# Redesigning a nanobody against bacterial DNA-deoxyinosine glycosylase

Target, DNA-deoxyinosine glycosylase: MVKSFQPIITDYSKILILGSMPGEVSLAKHEYYGNPRNKFWRIFYSLMNMEYQVEYEKRYANLLECGWALWDVILSCERQGSLDINIKNAISNDFKELYRRFPGLKIIAFNGTKAYDIYRRQVGLDLKDDLVYHVLPSTSPANTMTFEMKLEKWRVLTQYRFSE

Starting nanobody, numbered sequentially along the chain: QVQLQESGGGLVQPGGSLRLSCAASGFDFSFAVMSWVRQAPGKGLEVVSDISLKGNFTYYADSVRGRFTISRDNAKNTLYLQMNSLKPEDTAVYYCAKLRHFGFSADFDYRGPGTQVTVSS

This is the structural model for those sequences.
């Protein structure tokens, strides 16, 4: 049995990024998107035009300053290796409680179709009325789309303007 | 070694004001989400306010919104809480805290020893 991480989130977060489940490298490091081949952090820093931080804690601090938050759809599952296709018996995280605790969330962005598929089936798209959903190409190295194409798809998140 | 030191507490009459300060060292203050939390006698910890790295985003508990203002000076590694229109129910030990970003409850990597605020006639 593999368990995912606690969310990285504050009371002022507006955009929640959801993967399906952390890969083996990320689990070993206890870091969201800890595999150096995962494009997530490169995409984030490119979109926000910020100086890349080597230290993981500074990276998620910058992410929080942009009004973003991180979690995964799956709380626990059975999986051999790191591949999403090997996920079995997934138990989703408690999104009803998340939305109760963090009512300021407005945008849900799925990092890959697997995260979206599990969320749609196990959680549903009707827990909170004012959410806007995006399904974005996975930043995992298993997704062979070019960095530039991924960046352009992820750029949709920069259209949202948040004040106070 | 992370250090947080609160100051500025004291005894004040209802309707009065106090300004709390927190001197921070031993970590990169400009890369930390900071919080004020308080503990009233016989009660658990309550998050009073949070502030983002540059102060662009703030959070206030409903009980203090409109009366308290959180701010930070990253050049001086100092966190502030301006408390106006104080009420007896604001009586508590006030702690400066470095927010840990994991989980649903307030979770702090570090907090200071606290400063007592007493609102009483």
């Amino acid at each position: 049995m593999v368990k995912s991480f606690q969310p990285i989130i504050t009371d002022y977060s507006k955009i929640l990024i959801l993967g399906s489940m952390p890969g083996e490298v990320s689990l070993a490091k206890h870091e969201y998107y800890g595999n150096p081949r995962n494009k997530f952090w490169r995409i984030f820093y490119s979109l926000m035009n910020m100086e890349y931080q080597v230290e993981y804690e500074k990276r998620y601090a910058n992410l929080l300053e942009c009004g973003w938050a991180l979690w995964d759809v799956i709380l626990s599952c059975e999986r051999q290796g790191s591949l999403d296709i090997n996920i079995k018996n997934a138990i989703s995280n408690d999104f009803k409680e998340l939305y109760r605790r963090f009512p300021g969330l407005k945008i849900i962005a799925f990092n890959g179709t697997k995260a979206y598929d599990i969320y749609r089936r196990q959680v549903g798209l009707d827990l909170k009325d004012d959410l806007v959903y995006h399904v974005l190409p996975s930043t995992s190295p298993a997704n062979t789309m070019t960095f530039e194409m991924k960046l352009e798809k992820w750029r949709v998140l920069t259209q949202y303007r948040f004040s106070e | 070694q992370v250090q947080l030191q609160e100051s500025g507490g004291g005894l004040v009459q209802p309707g009065g004001s106090l300004r709390l300060s927190c001197a921070a060292s031993g970590f990169d203050f400009s890369f930390a989400v900071m919080s004020w939390v308080r503990q009233a006698p016989g009660k658990g910890l309550e998050v009073v306010s949070d502030i983002s790295l540059k102060g662009n985003f703030t959070y206030y508990a409903d009980s203090v919104r409109g009366r308290f203002t959180i701010s930070r000076d990253n050049a001086k590694n100092t966190l502030y809480l301006q408390m106006n229109s104080l009420k007896p129910e604001d009586t508590a030990v006030y702690y400066c805290a470095k927010l840990r970003h994991f989980g649903f409850s307030a979770d702090f990597d570090y907090r200071g020893p606290g400063t007592q605020v007493t609102v009483s006639s």

All structures and outcomes here come from computer predictions, not measurements.

## D28Q and F102D

Q: The binder's Asp28, in CDR1, forms a salt bridge with target Lys58, while its CDR3 Phe102 rests on target Ile8 and Tyr60. Do D28Q and F102D weaken predicted binding?

A: Yes, they do, so the starting design remains the current lead. The mutant cannot be placed reliably on the target, and either replacement could be responsible.

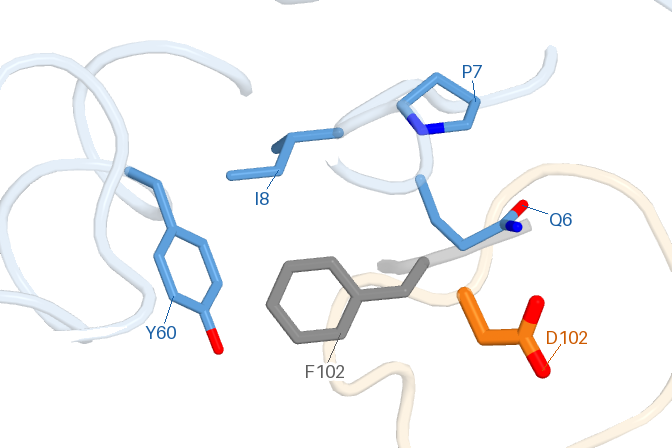
F102D near target Gln6, Pro7, Ile8 and Tyr60, with the old side chain gray, the new one orange and the target blue. Here and below, any dashes link polar atoms that lie close in one sampled model; the text goes by what most predictions agree on, which may be fewer bonds.

## G103T

Q: The binder's Gly103, in CDR3, shares a backbone hydrogen bond with target Pro7. What happens to predicted binding with G103T?

A: It likely stays put, and glycine is retained. Threonine only grazes target Gln6, Pro7 and Phe102. Binder Val33 gains contact with target Leu64 as binder His101 loses target Ile9 and Leu64, perhaps an even trade.

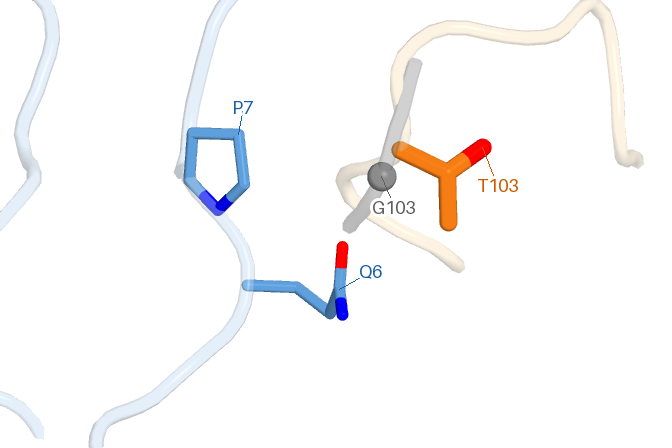
G103T beside target Gln6 and Pro7.

## G55R

Q: The binder's Gly55, in CDR2, brushes target Glu65. Is the G55R mutant expected to bind less or more avidly than the current lead?

A: Much less avidly, with no dependable docking predicted. The loop may need glycine's backbone flexibility.

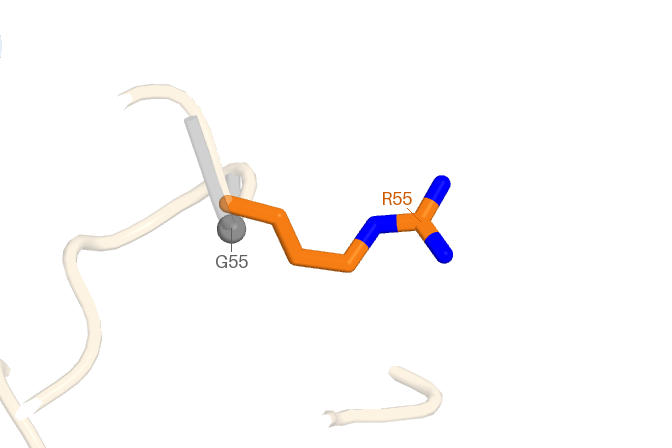
G55R, with no target residue close enough to draw.

## V33F

Q: The binder's Val33, in CDR1, scarcely reaches target Tyr12 and Leu64. Is V33F harmful or helpful?

A: Very helpful, the prediction says, and this mutant becomes the current lead. The ring lies against target Tyr12, Ala61 and Leu64, probably filling space that valine leaves empty. CDR3 contacts also shift, and binder Asp50 no longer sits near the like-charged target Asp11.

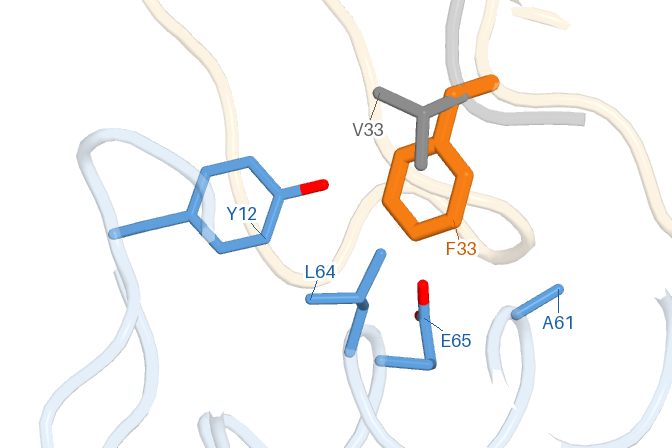
V33F among target Tyr12, Ala61, Leu64 and Glu65.

## F57H and H101Y

Q: The binder's Phe57, in CDR2, touches target Tyr12, Glu65, Gly67, Phe162 and Ser163, while its CDR3 His101 now lacks a stable partner. Do F57H and H101Y damage binding?

A: They don't; predicted binding improves, and both carry forward. His57 keeps only target Tyr12, while Tyr101 meets target Thr10 and Leu64. Tyrosine's packing may outweigh the lost contacts, but neither replacement is tested alone.

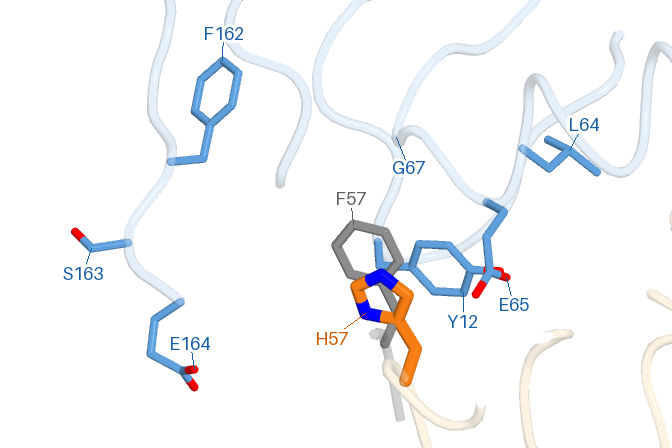
F57H with nearby target residues, including Tyr12, Glu65 and Phe162.

## S52L and Y101G

Q: The binder's Ser52, in CDR2, hydrogen-bonds to target Glu65, and its Tyr101 leans on target Thr10 and Leu64. Imagine the current lead with S52L and Y101G. How would affinity compare?

A: Predicted affinity is far lower, and no trustworthy binding arrangement emerges. Losing serine's hydroxyl, tyrosine's ring or both could explain it.

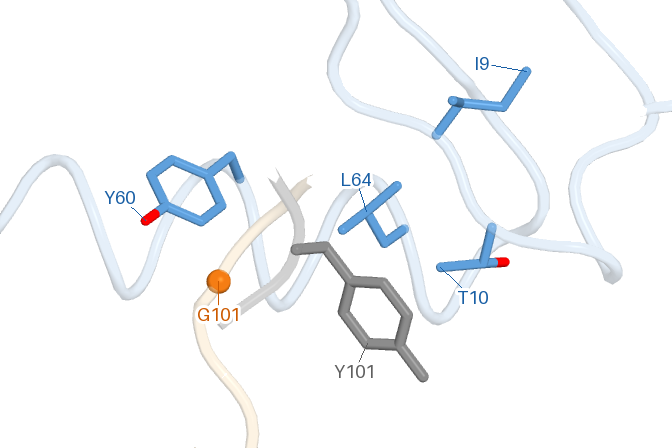
Y101G near target Ile9, Thr10, Tyr60 and Leu64.

## R100W

Q: The binder's Arg100, in CDR3, skims target Tyr60. Does R100W make for a weaker binder?

A: Not weaker, just about equivalent in the prediction, so arginine stays. Tryptophan finds no lasting contact, suggesting that this side chain contributes little to the interface.

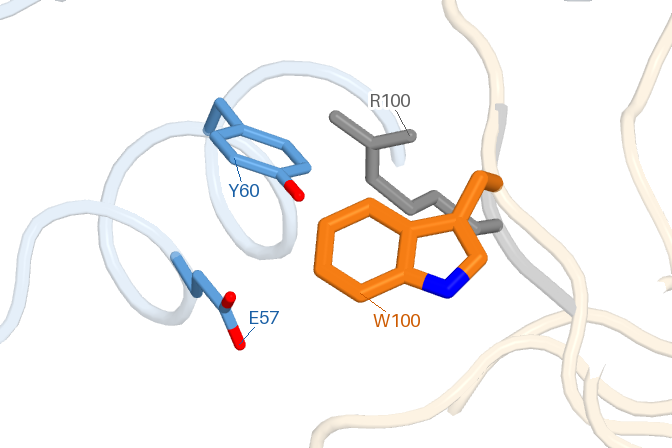
R100W beside target Glu57 and Tyr60.

## S52N and Y101W

Q: Binder Ser52 bonds to target Glu65, and binder Tyr101 covers target Thr10 and Leu64. What happens to binding with S52N and Y101W?

A: It is predicted to fall sharply. Asn52 preserves the hydrogen bond and presses on target Tyr12 and Glu65, but Trp101 loses Leu64, and binder Phe31 loses target Asn62. Either larger side chain may fit poorly.

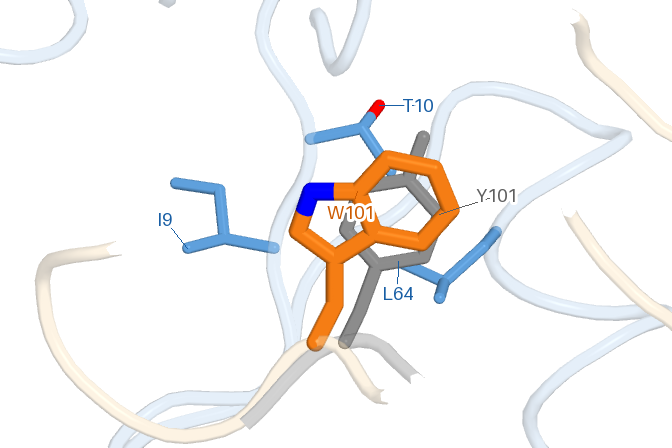
Y101W near target Ile9, Thr10 and Leu64.

## F31E and F104W

Q: The binder's Phe31, in CDR1, contacts target Gln53, Lys58 and Asn62. Its CDR3 Phe104 nestles among target Pro7, Trp71, Glu97, Leu98, Arg101 and Phe102. With F31E and F104W, is modelled binding less or more avid?

A: Far less avid in the model, which settles on no clear placement. Glutamate removes an aromatic surface, and tryptophan may overfill the pocket, but their effects cannot be separated.

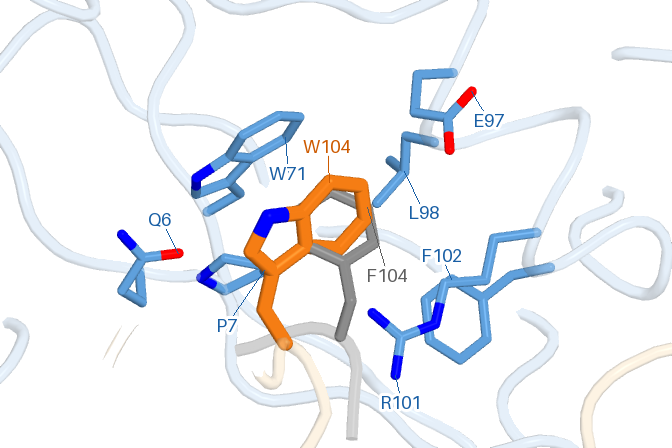
F104W with target residues including Pro7, Trp71, Leu98 and Phe102.

## Y101H and G103L

Q: Binder Tyr101 touches target Thr10 and Leu64, and binder Gly103 bonds to the backbone of target Pro7. Is combining Y101H and G103L harmful or helpful?

A: Very harmful, as computed. Leu103 keeps the bond and adds packing on target Pro7, Ile9, Trp71, Leu98 and Phe102. However, His101 loses Thr10, and binder Phe104 loses target Pro7 and its hydrogen bond to target Arg101. Leucine may be competing for its neighbor's pocket.

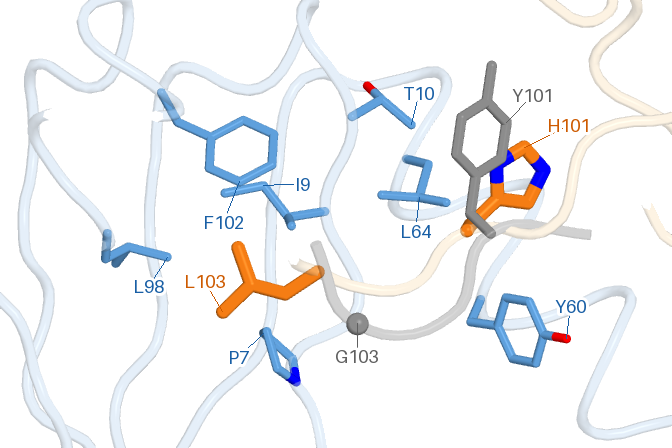
Y101H and G103L with target residues including Pro7, Thr10, Leu64 and Leu98.

## D28Y

Q: Binder Asp28 pairs with the positive charge of target Lys58. Does D28Y damage binding?

A: It does; predicted binding suffers badly, and the nanobody's position becomes uncertain. Neutral tyrosine cannot form the salt bridge, a loss that may also have hurt the earlier glutamine mutant.

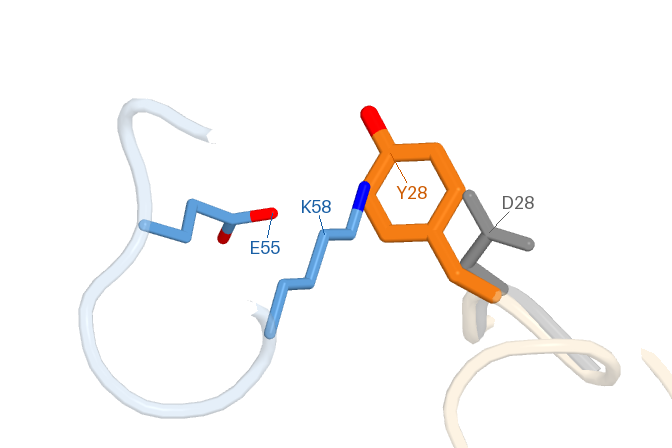
D28Y laid onto the earlier design's pose, near target Glu55 and Lys58.

## L99I

Q: The binder's Leu99, in CDR3, has no consistent contact with the target. Imagine changing only this residue, with L99I. How would affinity compare?

A: Predicted affinity is higher, making this the current lead. Isoleucine has no consistent partner either, so contacts don't explain the gain.

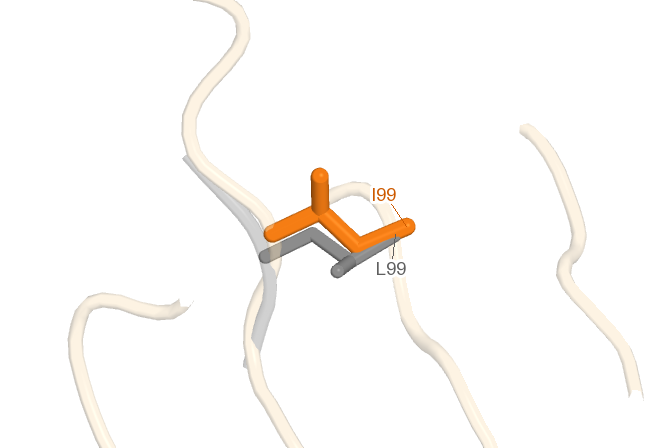
L99I, with no target residue within drawing distance.

## F104Q

Q: Binder Phe104 occupies the pocket around target Trp71 and Leu98, and its backbone bonds to target Arg101. Does F104Q weaken binding?

A: Yes, it is predicted to be much weaker. Glutamine holds no stable contact, and binder Phe102 loses its contact with target Gln6. A polar amide seems a poor match for this largely hydrophobic pocket.

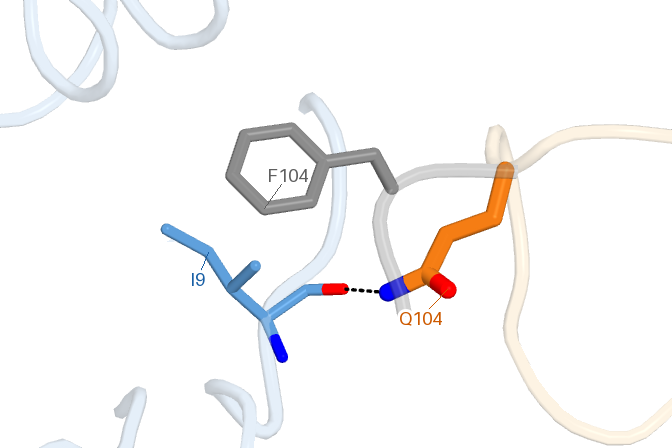
F104Q near target Ile9, with the old binder laid onto the new pose.

## N56A and F104E

Q: The binder's Asn56, in CDR2, lightly touches target Glu65, while its Phe104 fills the target's Trp71 pocket. What happens with N56A and F104E?

A: Computed binding drops steeply. Ala56 still grazes Glu65, whereas Glu104 retains only the backbone bond to target Arg101. Given F104Q, the missing ring is the likelier cause.

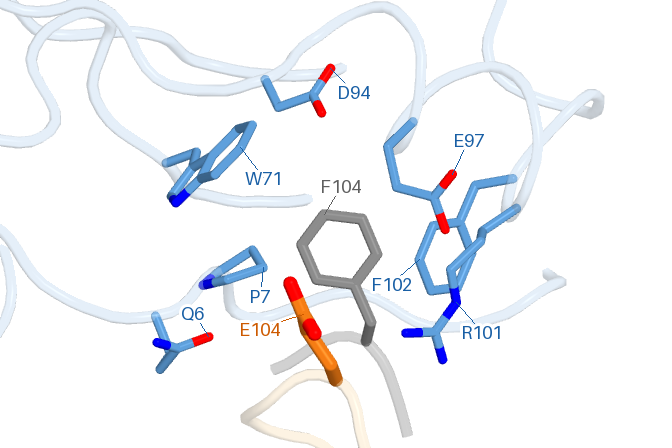
F104E with target residues including Trp71, Asp94, Glu97 and Arg101.

## L53Y and N56Y

Q: The binder's Leu53, in CDR2, rests on target Ala61 and Glu65 and bonds through its backbone to Glu65, which binder Asn56 brushes. Do L53Y and N56Y make binding less or more avid?

A: Much less avid, by prediction. Tyr53 adds a hydrogen bond to target Asn62, and Tyr56 presses on Glu65, but position 53 loses its backbone bond. Despite the added contacts, the bulky rings may distort the loop's fit.

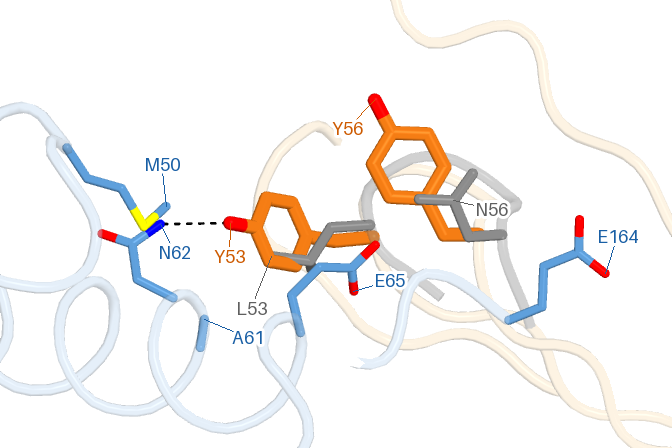
L53Y and N56Y with target residues including Ala61, Asn62 and Glu65.

## H57R and Y101R

Q: Binder His57 sits against target Tyr12, and binder Tyr101 against target Thr10 and Leu64. Are H57R and Y101R harmful or helpful?

A: Harmful, the model suggests. Arg57 keeps Tyr12, but the binder's Arg101 finds no steady partner, and its Ser52 stops bonding to target Glu65. Packing gained elsewhere apparently fails to compensate.

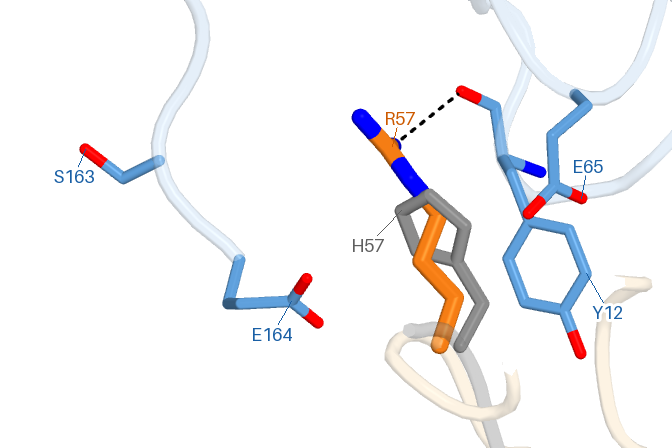
H57R near target Tyr12, Glu65, Ser163 and Glu164.

## F102H

Q: Binder Phe102 now lies against target Gln6. Does F102H damage binding?

A: It doesn't; predicted binding is stable, and phenylalanine is retained. Histidine makes the same contact, so either flat ring seems adequate.

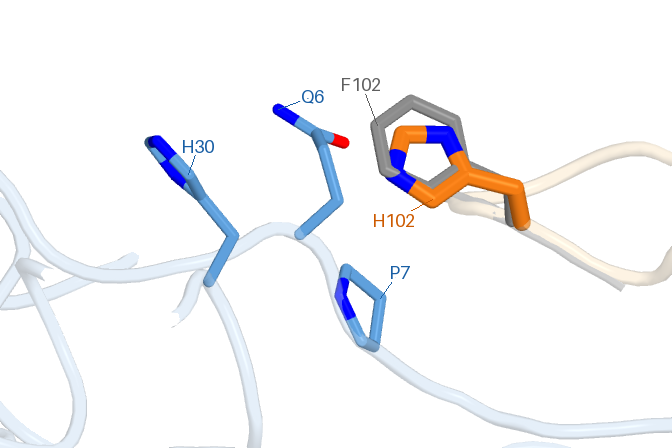
F102H beside target Gln6, Pro7 and His30.

## F33R

Q: Binder Phe33 covers Ala61 and Leu64 on a target helix. Imagine the current lead with F33R alone. How would affinity compare?

A: Expected affinity is far lower. Arginine touches target Tyr12 instead, probably because its charged tip is ill-suited to the nonpolar patch.

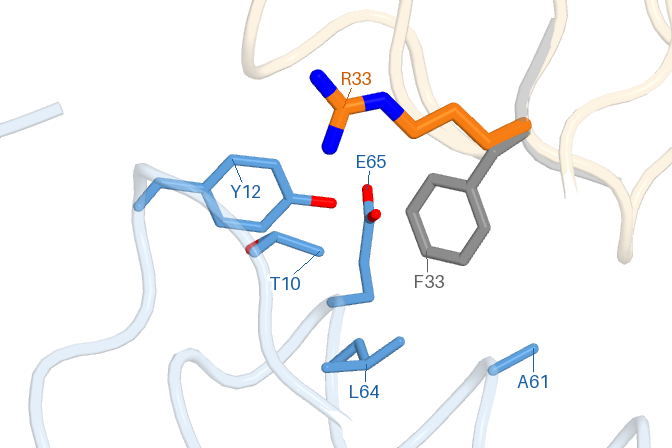
F33R among target Thr10, Tyr12, Ala61, Leu64 and Glu65.

## What this target wants from a binder

The best design carries V33F, F57H, L99I and H101Y, and its confidently modelled interface ranks far above the starting one.

Final sequence: QVQLQESGGGLVQPGGSLRLSCAASGFDFSFAFMSWVRQAPGKGLEVVSDISLKGNHTYYADSVRGRFTISRDNAKNTLYLQMNSLKPEDTAVYYCAKIRYFGFSADFDYRGPGTQVTVSS

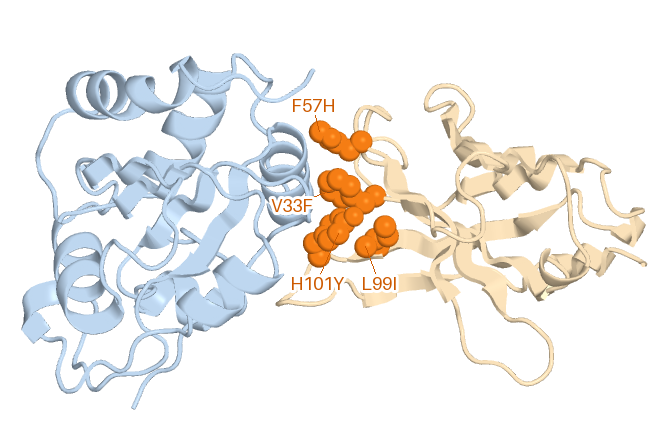
The final complex, with the target pale blue, the binder pale orange and the changed side chains as orange spheres.

The predictions favor phenylalanine at binder position 104, in the pocket around target Trp71 and Leu98, and at binder position 33, over target Ala61 and Leu64. They also favor an acidic binder Asp28 opposite target Lys58, and a CDR2 that keeps Gly55 while Ser52 and the neighboring backbone hydrogen-bond to target Glu65.

The binder's Ile99 helps for reasons the contacts don't reveal. Support for its Phe31, His57 and Tyr101 comes only from paired replacements, while its positions 100, 102 and 103 tolerate tryptophan, histidine and threonine, respectively.

The predictions argue against polar or charged replacements at binder positions 33 and 104, losing the salt bridge, and extra bulk in CDR2. Added contacts are no guarantee of improvement when existing hydrogen bonds disappear along the way.